Engineer: The target is a GIY-YIG domain-containing protein from Gammaproteobacteria: MVKASLWIVYLIETDAGLYCGITTDMERRYQQHCKGTGAKFFRRAKPIRIAYTEIHPDRSRASKREYAIKQLPRKQKLALVNSASIYSQPIKRLLL

The starting design is an 85-residue minibinder: SAQEAFFRASEGMSSEEAIEMLSEMLRFAPSLADRIRRAERELAKKKKLKKEEEEELEEDLEMARRYKPFFREFKRRVEEKVAAQ

Here is the predicted structure of the unmutated complex.
Amino acid sequence: MVKASLWIVYLIETDAGLYCGITTDMERRYQQHCKGTGAKFFRRAKPIRIAYTEIHPDRSRASKREYAIKQLPRKQKLALVNSASIYSQPIKRLLL
Amino acid sequence: SAQEAFFRASEGMSSEEAIEMLSEMLRFAPSLADRIRRAERELAKKKKLKKEEEEELEEDLEMARRYKPFFREFKRRVEEKVAAQ
């Protein structure tokens, strides 16, 4: 039986702009980018923070979404980033 | 507990709803890390935080400790829900 992993589409804020990628493990991938062992882009650009994530049930959907996000103007990528903060209070209550 | 009640309630979520909630949880962790880093910079600068700032930092640190096992368990449940479709 093959078990599907959830896929993450992400934006990372960097000193050279917003970087879009996909992964099944955001923490591992982010650390790779920070150490310079990730994408070539990060050899010359410093990751500042994970600015946006969304989860998809399979790689195909995540890849299609990644492509779509990469085509967005910077203003629309920033709109995604700004929309991400509105639900943090319910999660905070679950952790305390 | 609130987490146990949440997990029970989550059994009735659609896969789409559960995935969206998991996405929100994933976005929460970097925000928490940013708040902790800001407080640590102020502490290094002033060597002391105000009472309120110290309480916020302690709360954020506790949330960080609890976040990883909570996220891991919900992710596991969401993966099972998706696989069952």

How does it sit on the target?

Analyst: All structures and outcomes here are computed predictions, untested by experiment. The binder's second helix lies across the target's strands. Its I19, L22 and L26 gather around target I55, while S23 and R27 hydrogen-bond to the backbone of target I55 and T53, respectively. A second patch involves the target's C-terminal helix, where I91, L94 and L95 meet binder F6 from helix 1, M25 and F28 from helix 2, and M63, Y67 and F70 from helix 3.

Engineer: The first round makes two swaps in the binder, G12->S and M63->L. What happens?

Analyst: Predicted affinity falls, so the starting design remains the baseline. Position 12 has no stable contact either way, and L63 meets target K92, L95 and L96 as methionine does. Elsewhere, binder E59 loses its salt bridge to target K92, and binder R35 comes near that like charge. Those shifts may explain the loss, but neither swap can be singled out.

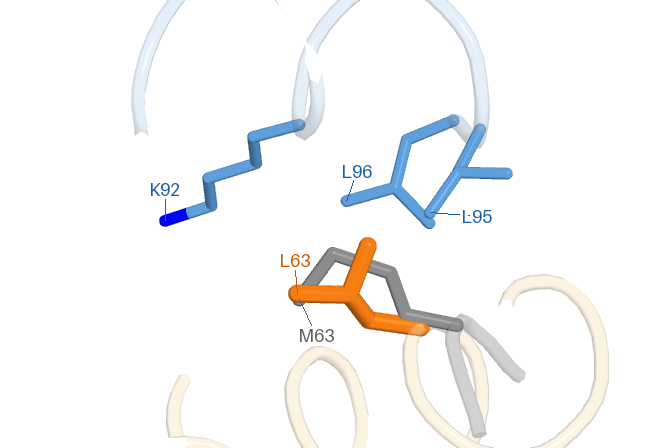
M63->L beside target K92, L95 and L96, with the old side chain gray, the new one orange and target residues blue. The close-ups each come from a single predicted structure, whose polar contacts are dashed; some don't hold up in repeat predictions, and the text doesn't count them.

Engineer: What about E24->K, in helix 2?

Analyst: It is predicted to be beneficial and enters the baseline. Glutamate lies against target Y87 and I91, whereas lysine keeps only Y87. The charge reversal may matter, but the contacts do not explain the gain.

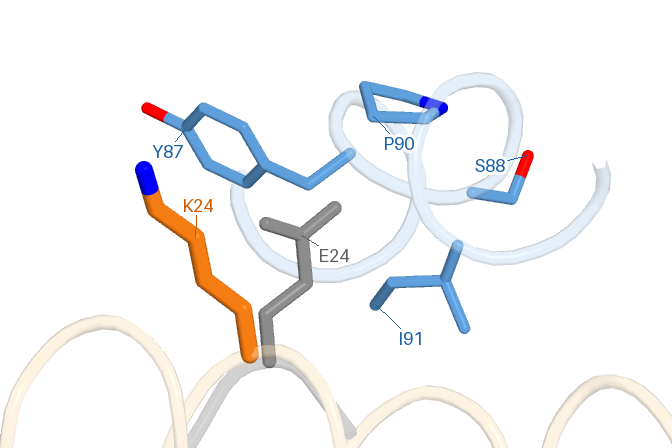
E24->K with target Y87, S88, P90 and I91.

Engineer: And L26->V with F28->Y, on the same helix?

Analyst: The modelled interaction gets much weaker. Valine keeps target T53 and I55 but no longer reaches I8, and tyrosine keeps target S88 and I91 but loses L95. Both patches give up hydrophobic contact, so either swap could be responsible.

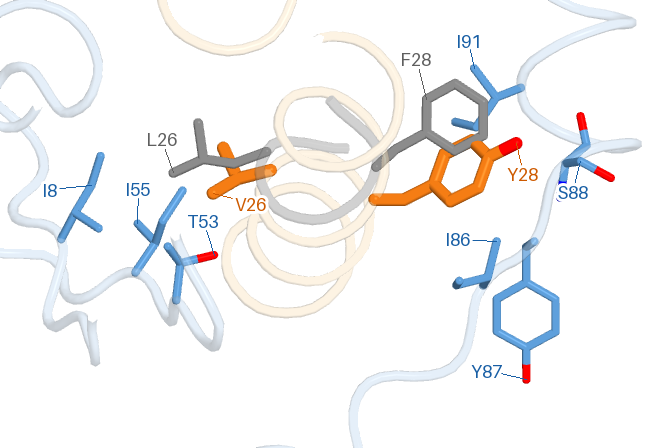
L26->V and F28->Y among target I8, T53, I55, S88 and I91.

Engineer: How do A2->M and S23->A fare?

Analyst: Predicted affinity falls sharply, and the binder cannot be placed reliably. In the baseline, A2 only grazes target R93 and L94, while S23 touches target E54 and bonds to the I55 backbone. Alanine has no hydroxyl for such a bond, a plausible cause, though the swaps are not separated.

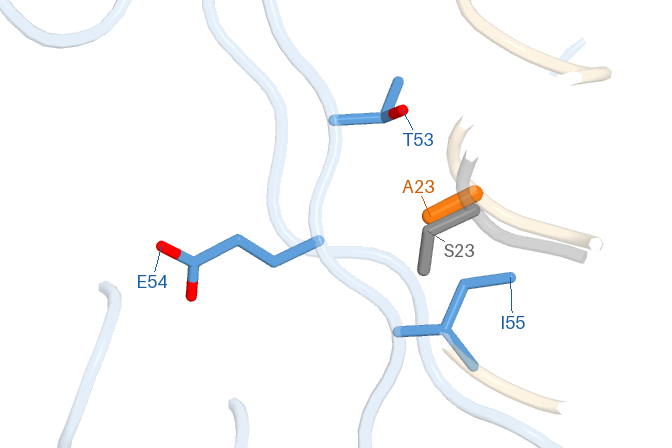
S23->A beside target T53, E54 and I55.

Engineer: In helix 3, what comes of Y67->N and F70->D?

Analyst: The pair is predicted to be strongly deleterious, leaving no dependable binding geometry. Both original rings cover target L95, and F70 also covers target L94. A small amide and a carboxylate are probably poor partners for those leucines.

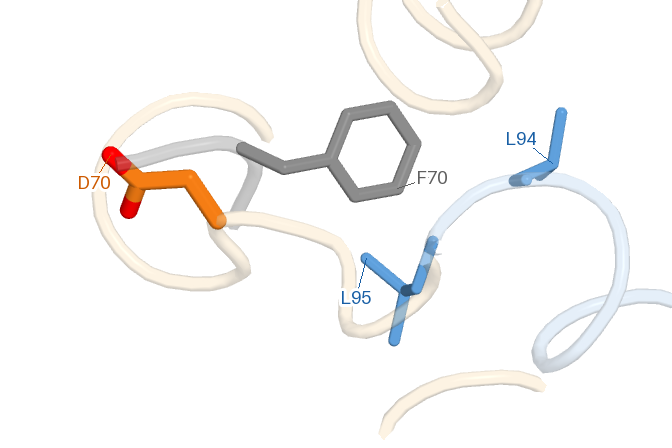
F70->D laid onto the earlier design's pose, beside target L94 and L95.

Engineer: Also in helix 3, L61->K and K75->V?

Analyst: The modelled interaction gets stronger, and both are carried forward. Position 61 has no lasting target contact, and position 75 just brushes target L6 before and after. Elsewhere, binder K24 gains contact with target S85 and a backbone-to-backbone hydrogen bond with Y87, which binder M25 now touches too, although binder F28 loses target L95. The benefit may be indirect, through a change in seating.

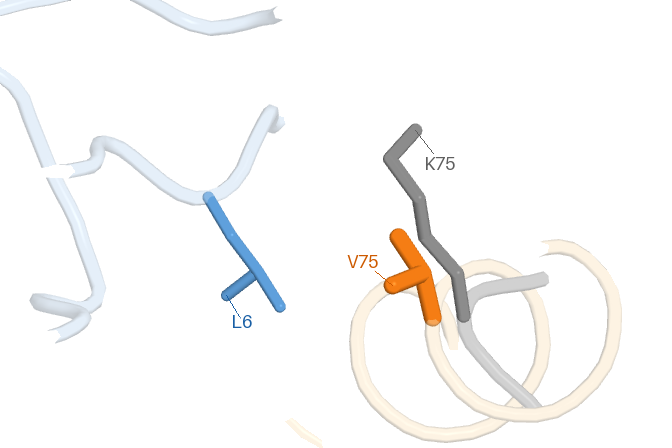
K75->V near target L6.

Engineer: What do M21->A and K24->V do?

Analyst: They lower predicted affinity greatly. Alanine gives up methionine's contact with target Y87. Valine still touches that ring but loses target S85 and the backbone bond to Y87. Binder M25 and R27 also lose contacts there, suggesting a looser hold on that whole stretch.

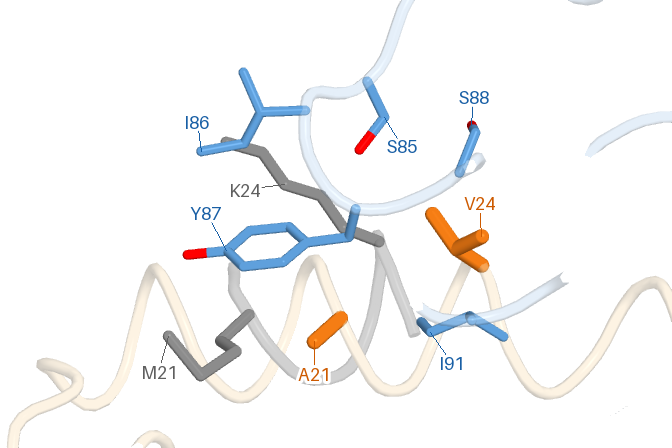
M21->A and K24->V with target S85, Y87 and I91.

Engineer: And I19->V together with R66->M?

Analyst: The modelled interaction is far weaker. Binder I19 spans target L6, I55 and P57, while the smaller valine reaches only I55. Methionine stays against target L95 but cannot donate arginine's hydrogen bond to its backbone. Either loss could matter.

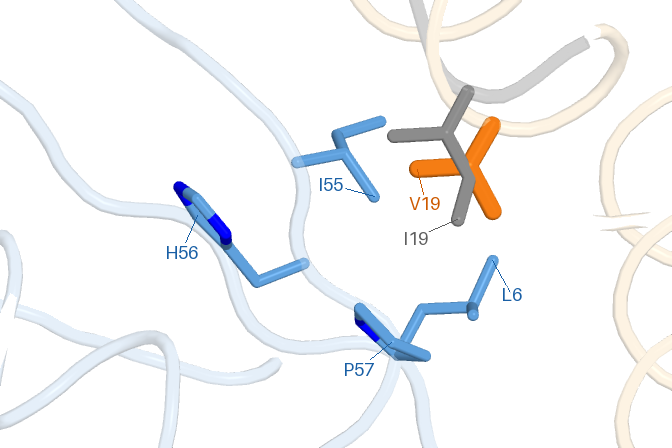
I19->V beside target L6, I55, H56 and P57.

Engineer: This round combines S31->L and E79->Y. The result?

Analyst: A large drop in predicted affinity. Leucine gives position 31 a new contact with target S85. Tyrosine rests on target S5 and L6 but loses glutamate's bond to the L6 backbone. Binder K24 also loses target S85 and its bond to Y87, so the added packing apparently fails to repay what is lost.

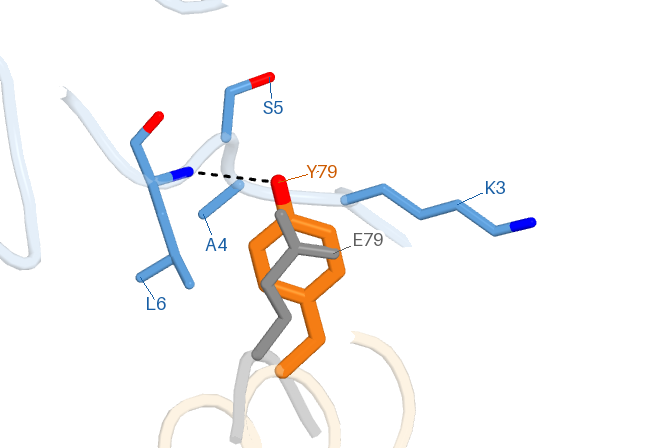
E79->Y with target K3, A4, S5 and L6.

Engineer: What about K24->P with M63->L?

Analyst: They are predicted to be highly deleterious. L63 keeps methionine's partners, while proline retains target Y87 without the backbone bond or the S85 contact. Next door, binder S23 trades its bond to target I55 for one to T53. Proline lacks a backbone NH and may distort helix 2, though M63->L could contribute.

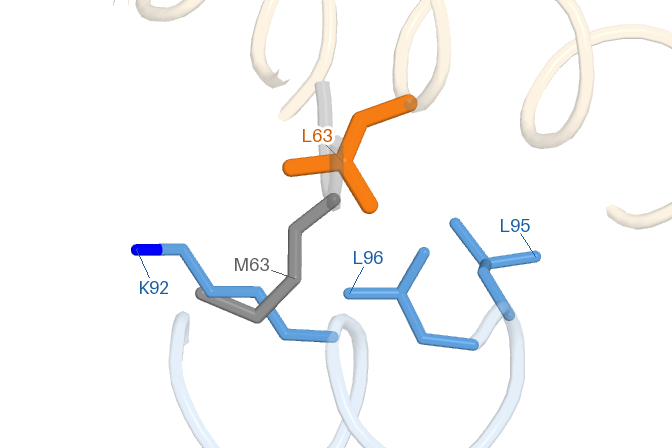
M63->L against target K92, L95 and L96.

Engineer: And L22->K alone?

Analyst: Predicted affinity falls steeply, with no trustworthy placement of the binder. Leucine sits against target I55, and a charge is probably hard to accommodate in that nonpolar spot.

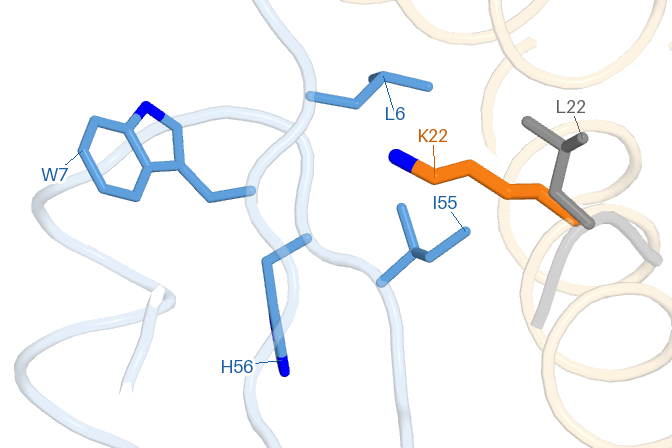
L22->K laid onto the earlier design's pose, near target L6, W7, I55 and H56.

Engineer: How about K24->E and E62->A?

Analyst: The modelled interaction weakens greatly. Glutamate touches target S85 and Y87 and hydrogen-bonds to S85, but the backbone bond to Y87 goes. Alanine drops the contact of position 62 with target L96. This agrees with the earlier preference for lysine at 24, without isolating it.

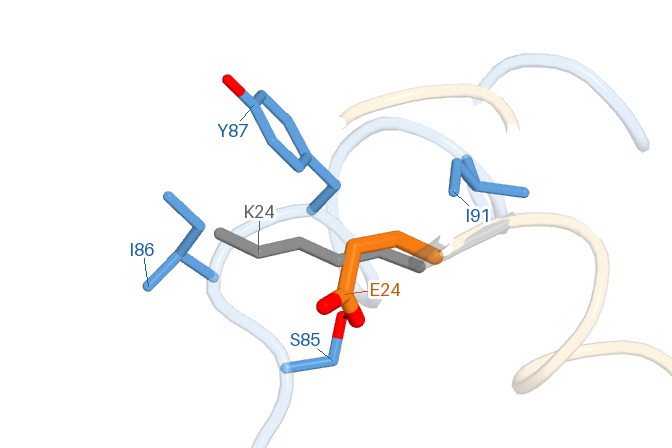
K24->E beside target S85, I86, Y87 and I91.

Engineer: What follows from P30->D and Y67->L?

Analyst: Predicted affinity rises, and both join the baseline. Aspartate keeps proline's contact with target I50 and adds a hydrogen bond to T53. Leucine keeps target L95 while giving up tyrosine's contact with I91. Binder D34 now meets target R49, and binder L22 eases off target I55. The new bond or the removal of a helical proline may help, but the credit belongs to the pair.

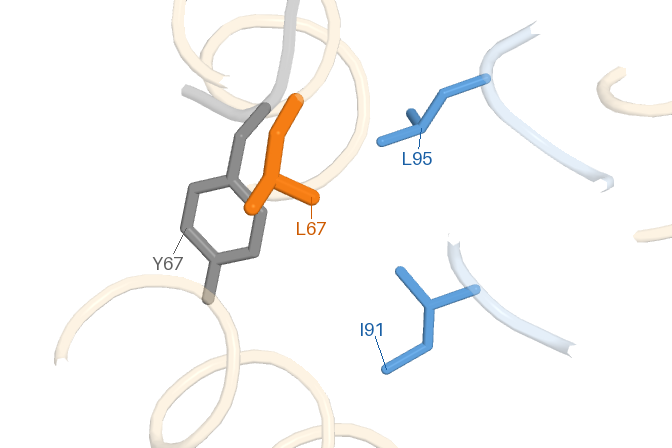
Y67->L with target I91 and L95.

Engineer: And F6->M with F28->Y?

Analyst: That is predicted to be neutral, so the baseline stays. Methionine takes over the contact with target L94, and tyrosine keeps target S88, I91 and K92, losing I86. This casts suspicion on L26->V in the earlier pairing with F28->Y, though the background differs.

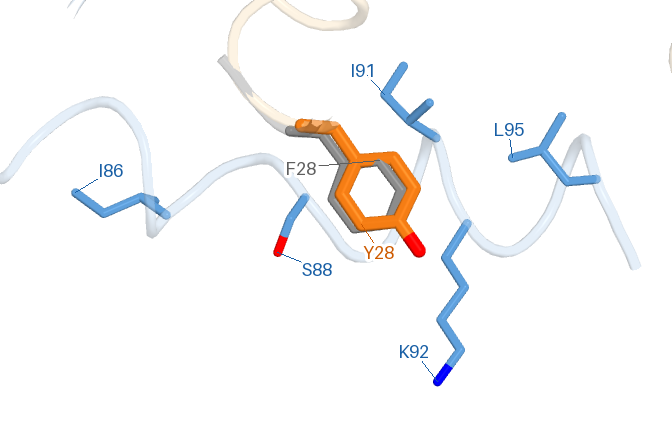
F28->Y among target I86, S88, I91, K92 and L95.

Engineer: What does R27->V do by itself?

Analyst: It makes the modelled interaction much weaker. Valine touches target A84 but cannot replace arginine's hydrogen bond to the T53 backbone. Binder D30 loses its bond to target T53 too, suggesting that arginine supports a small polar network on this strand.

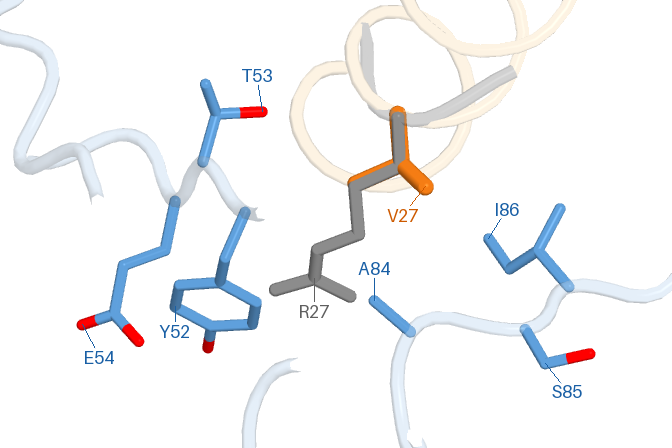
R27->V with target Y52, T53, E54 and A84.

Engineer: And L22->G?

Analyst: Predicted affinity is essentially unchanged, and the baseline keeps leucine. By now L22 only skims target L6 and I55, and glycine remains marginally near I55. The earlier lysine result may therefore reflect an unwelcome charge more than a missing leucine, although leucine is more engaged in that older baseline.

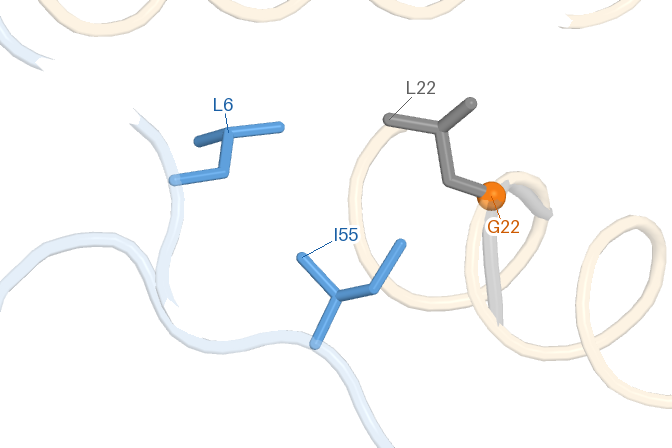
L22->G near target L6 and I55.

Engineer: How does L26->I with R38->G turn out?

Analyst: The predicted loss of affinity is large. Isoleucine keeps target I8 but loses T53 and I55. Glycine removes a positive charge near target R49, which should help, but it may also destabilize helix 2. Like valine, isoleucine branches close to the backbone and seems to fit position 26 less well, though neither appears alone.

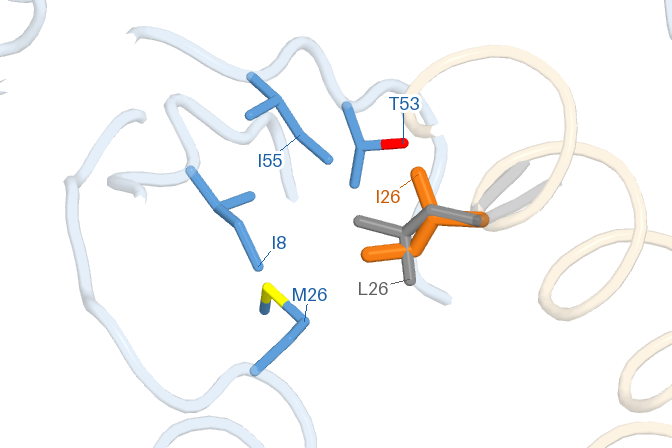
L26->I with target I8, M26, T53 and I55.

Engineer: What about S23->M and V82->W?

Analyst: They are predicted to be severely deleterious, and no convincing arrangement of the complex emerges. Methionine removes the hydroxyl that can bond to the backbone of target I55, and tryptophan adds bulk where valine meets target P57. Lost bonding, crowding or both could be at work.

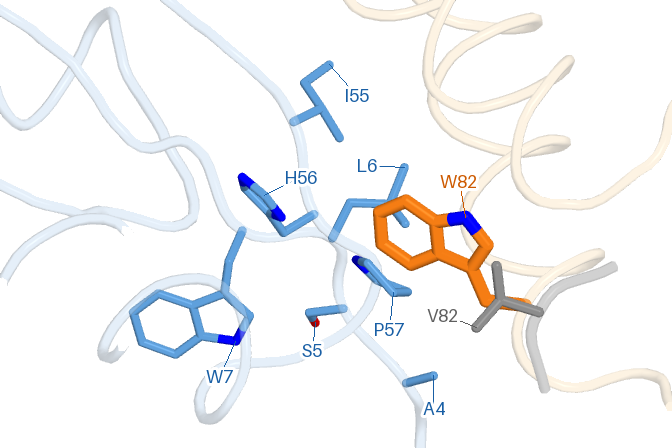
V82->W laid onto the earlier design's pose, near target L6, W7, I55 and P57.

Engineer: And D34->N, in helix 2?

Analyst: The modelled interaction gets stronger, and the swap is kept. Asparagine holds the contact with target R49, adds I50 and hydrogen-bonds to the I50 backbone. Its amide can donate a hydrogen bond where aspartate cannot, a likely reason for the gain. Binder R37 also reaches target Y30, while binder K68 loses its salt bridge to target E27.

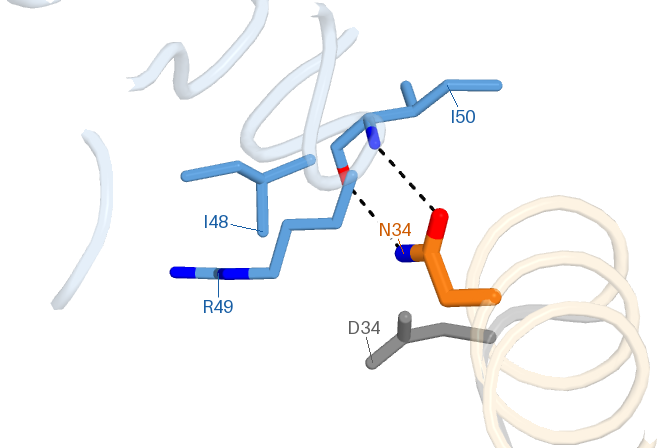
D34->N beside target I48, R49 and I50.

Engineer: Which design is best overall?

Analyst: The one carrying E24->K, P30->D, D34->N, L61->K, Y67->L and K75->V. Its predicted affinity is far above the starting design's, and its interface is modelled with confidence. Its sequence is: SAQEAFFRASEGMSSEEAIEMLSKMLRFADSLANRIRRAERELAKKKKLKKEEEEELEEDKEMARRLKPFFREFVRRVEEKVAAQ

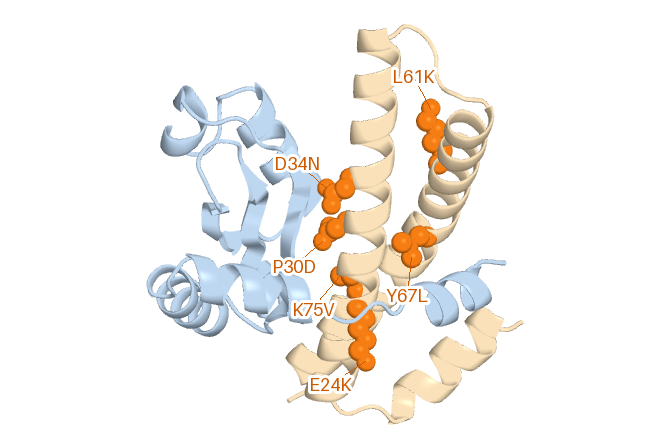
The final complex, with the target pale blue, the binder pale orange and side chains that differ from the start as orange spheres.

Engineer: So what does this target want from a binder?

Analyst: The predictions favor hydrogen bonds along the target's strands, flanked by well-fitted hydrophobic side chains. Binder S23, R27 and N34 bond to the backbone of target I55, T53 and I50, respectively, and binder D30 also bonds to T53. Single swaps support arginine at 27 and asparagine at 34 most directly. Alongside them, the binder does best with leucine at 26, spanning target I8, T53 and I55, and isoleucine at 19, over target I55 and P57.

Toward the target's C-terminus, the predictions favor lysine at binder position 24, beside target Y87. They also favor hydrophobic cover for target I91, L94 and L95 from binder F6, M25, F28, M63, L67 and F70, with R66 bonding to the target's L95 backbone. Positions 6, 28 and 67 accept some variation among sizeable, mostly nonpolar side chains.

They argue against lysine at binder position 22, even though glycine is tolerated there, and against valine at 27. With less certainty, because those swaps come in pairs, they also disfavor replacing serine at 23, valine or isoleucine at 26, proline at 24, small polar residues at 67 and 70, and aromatic bulk at 79 or 82.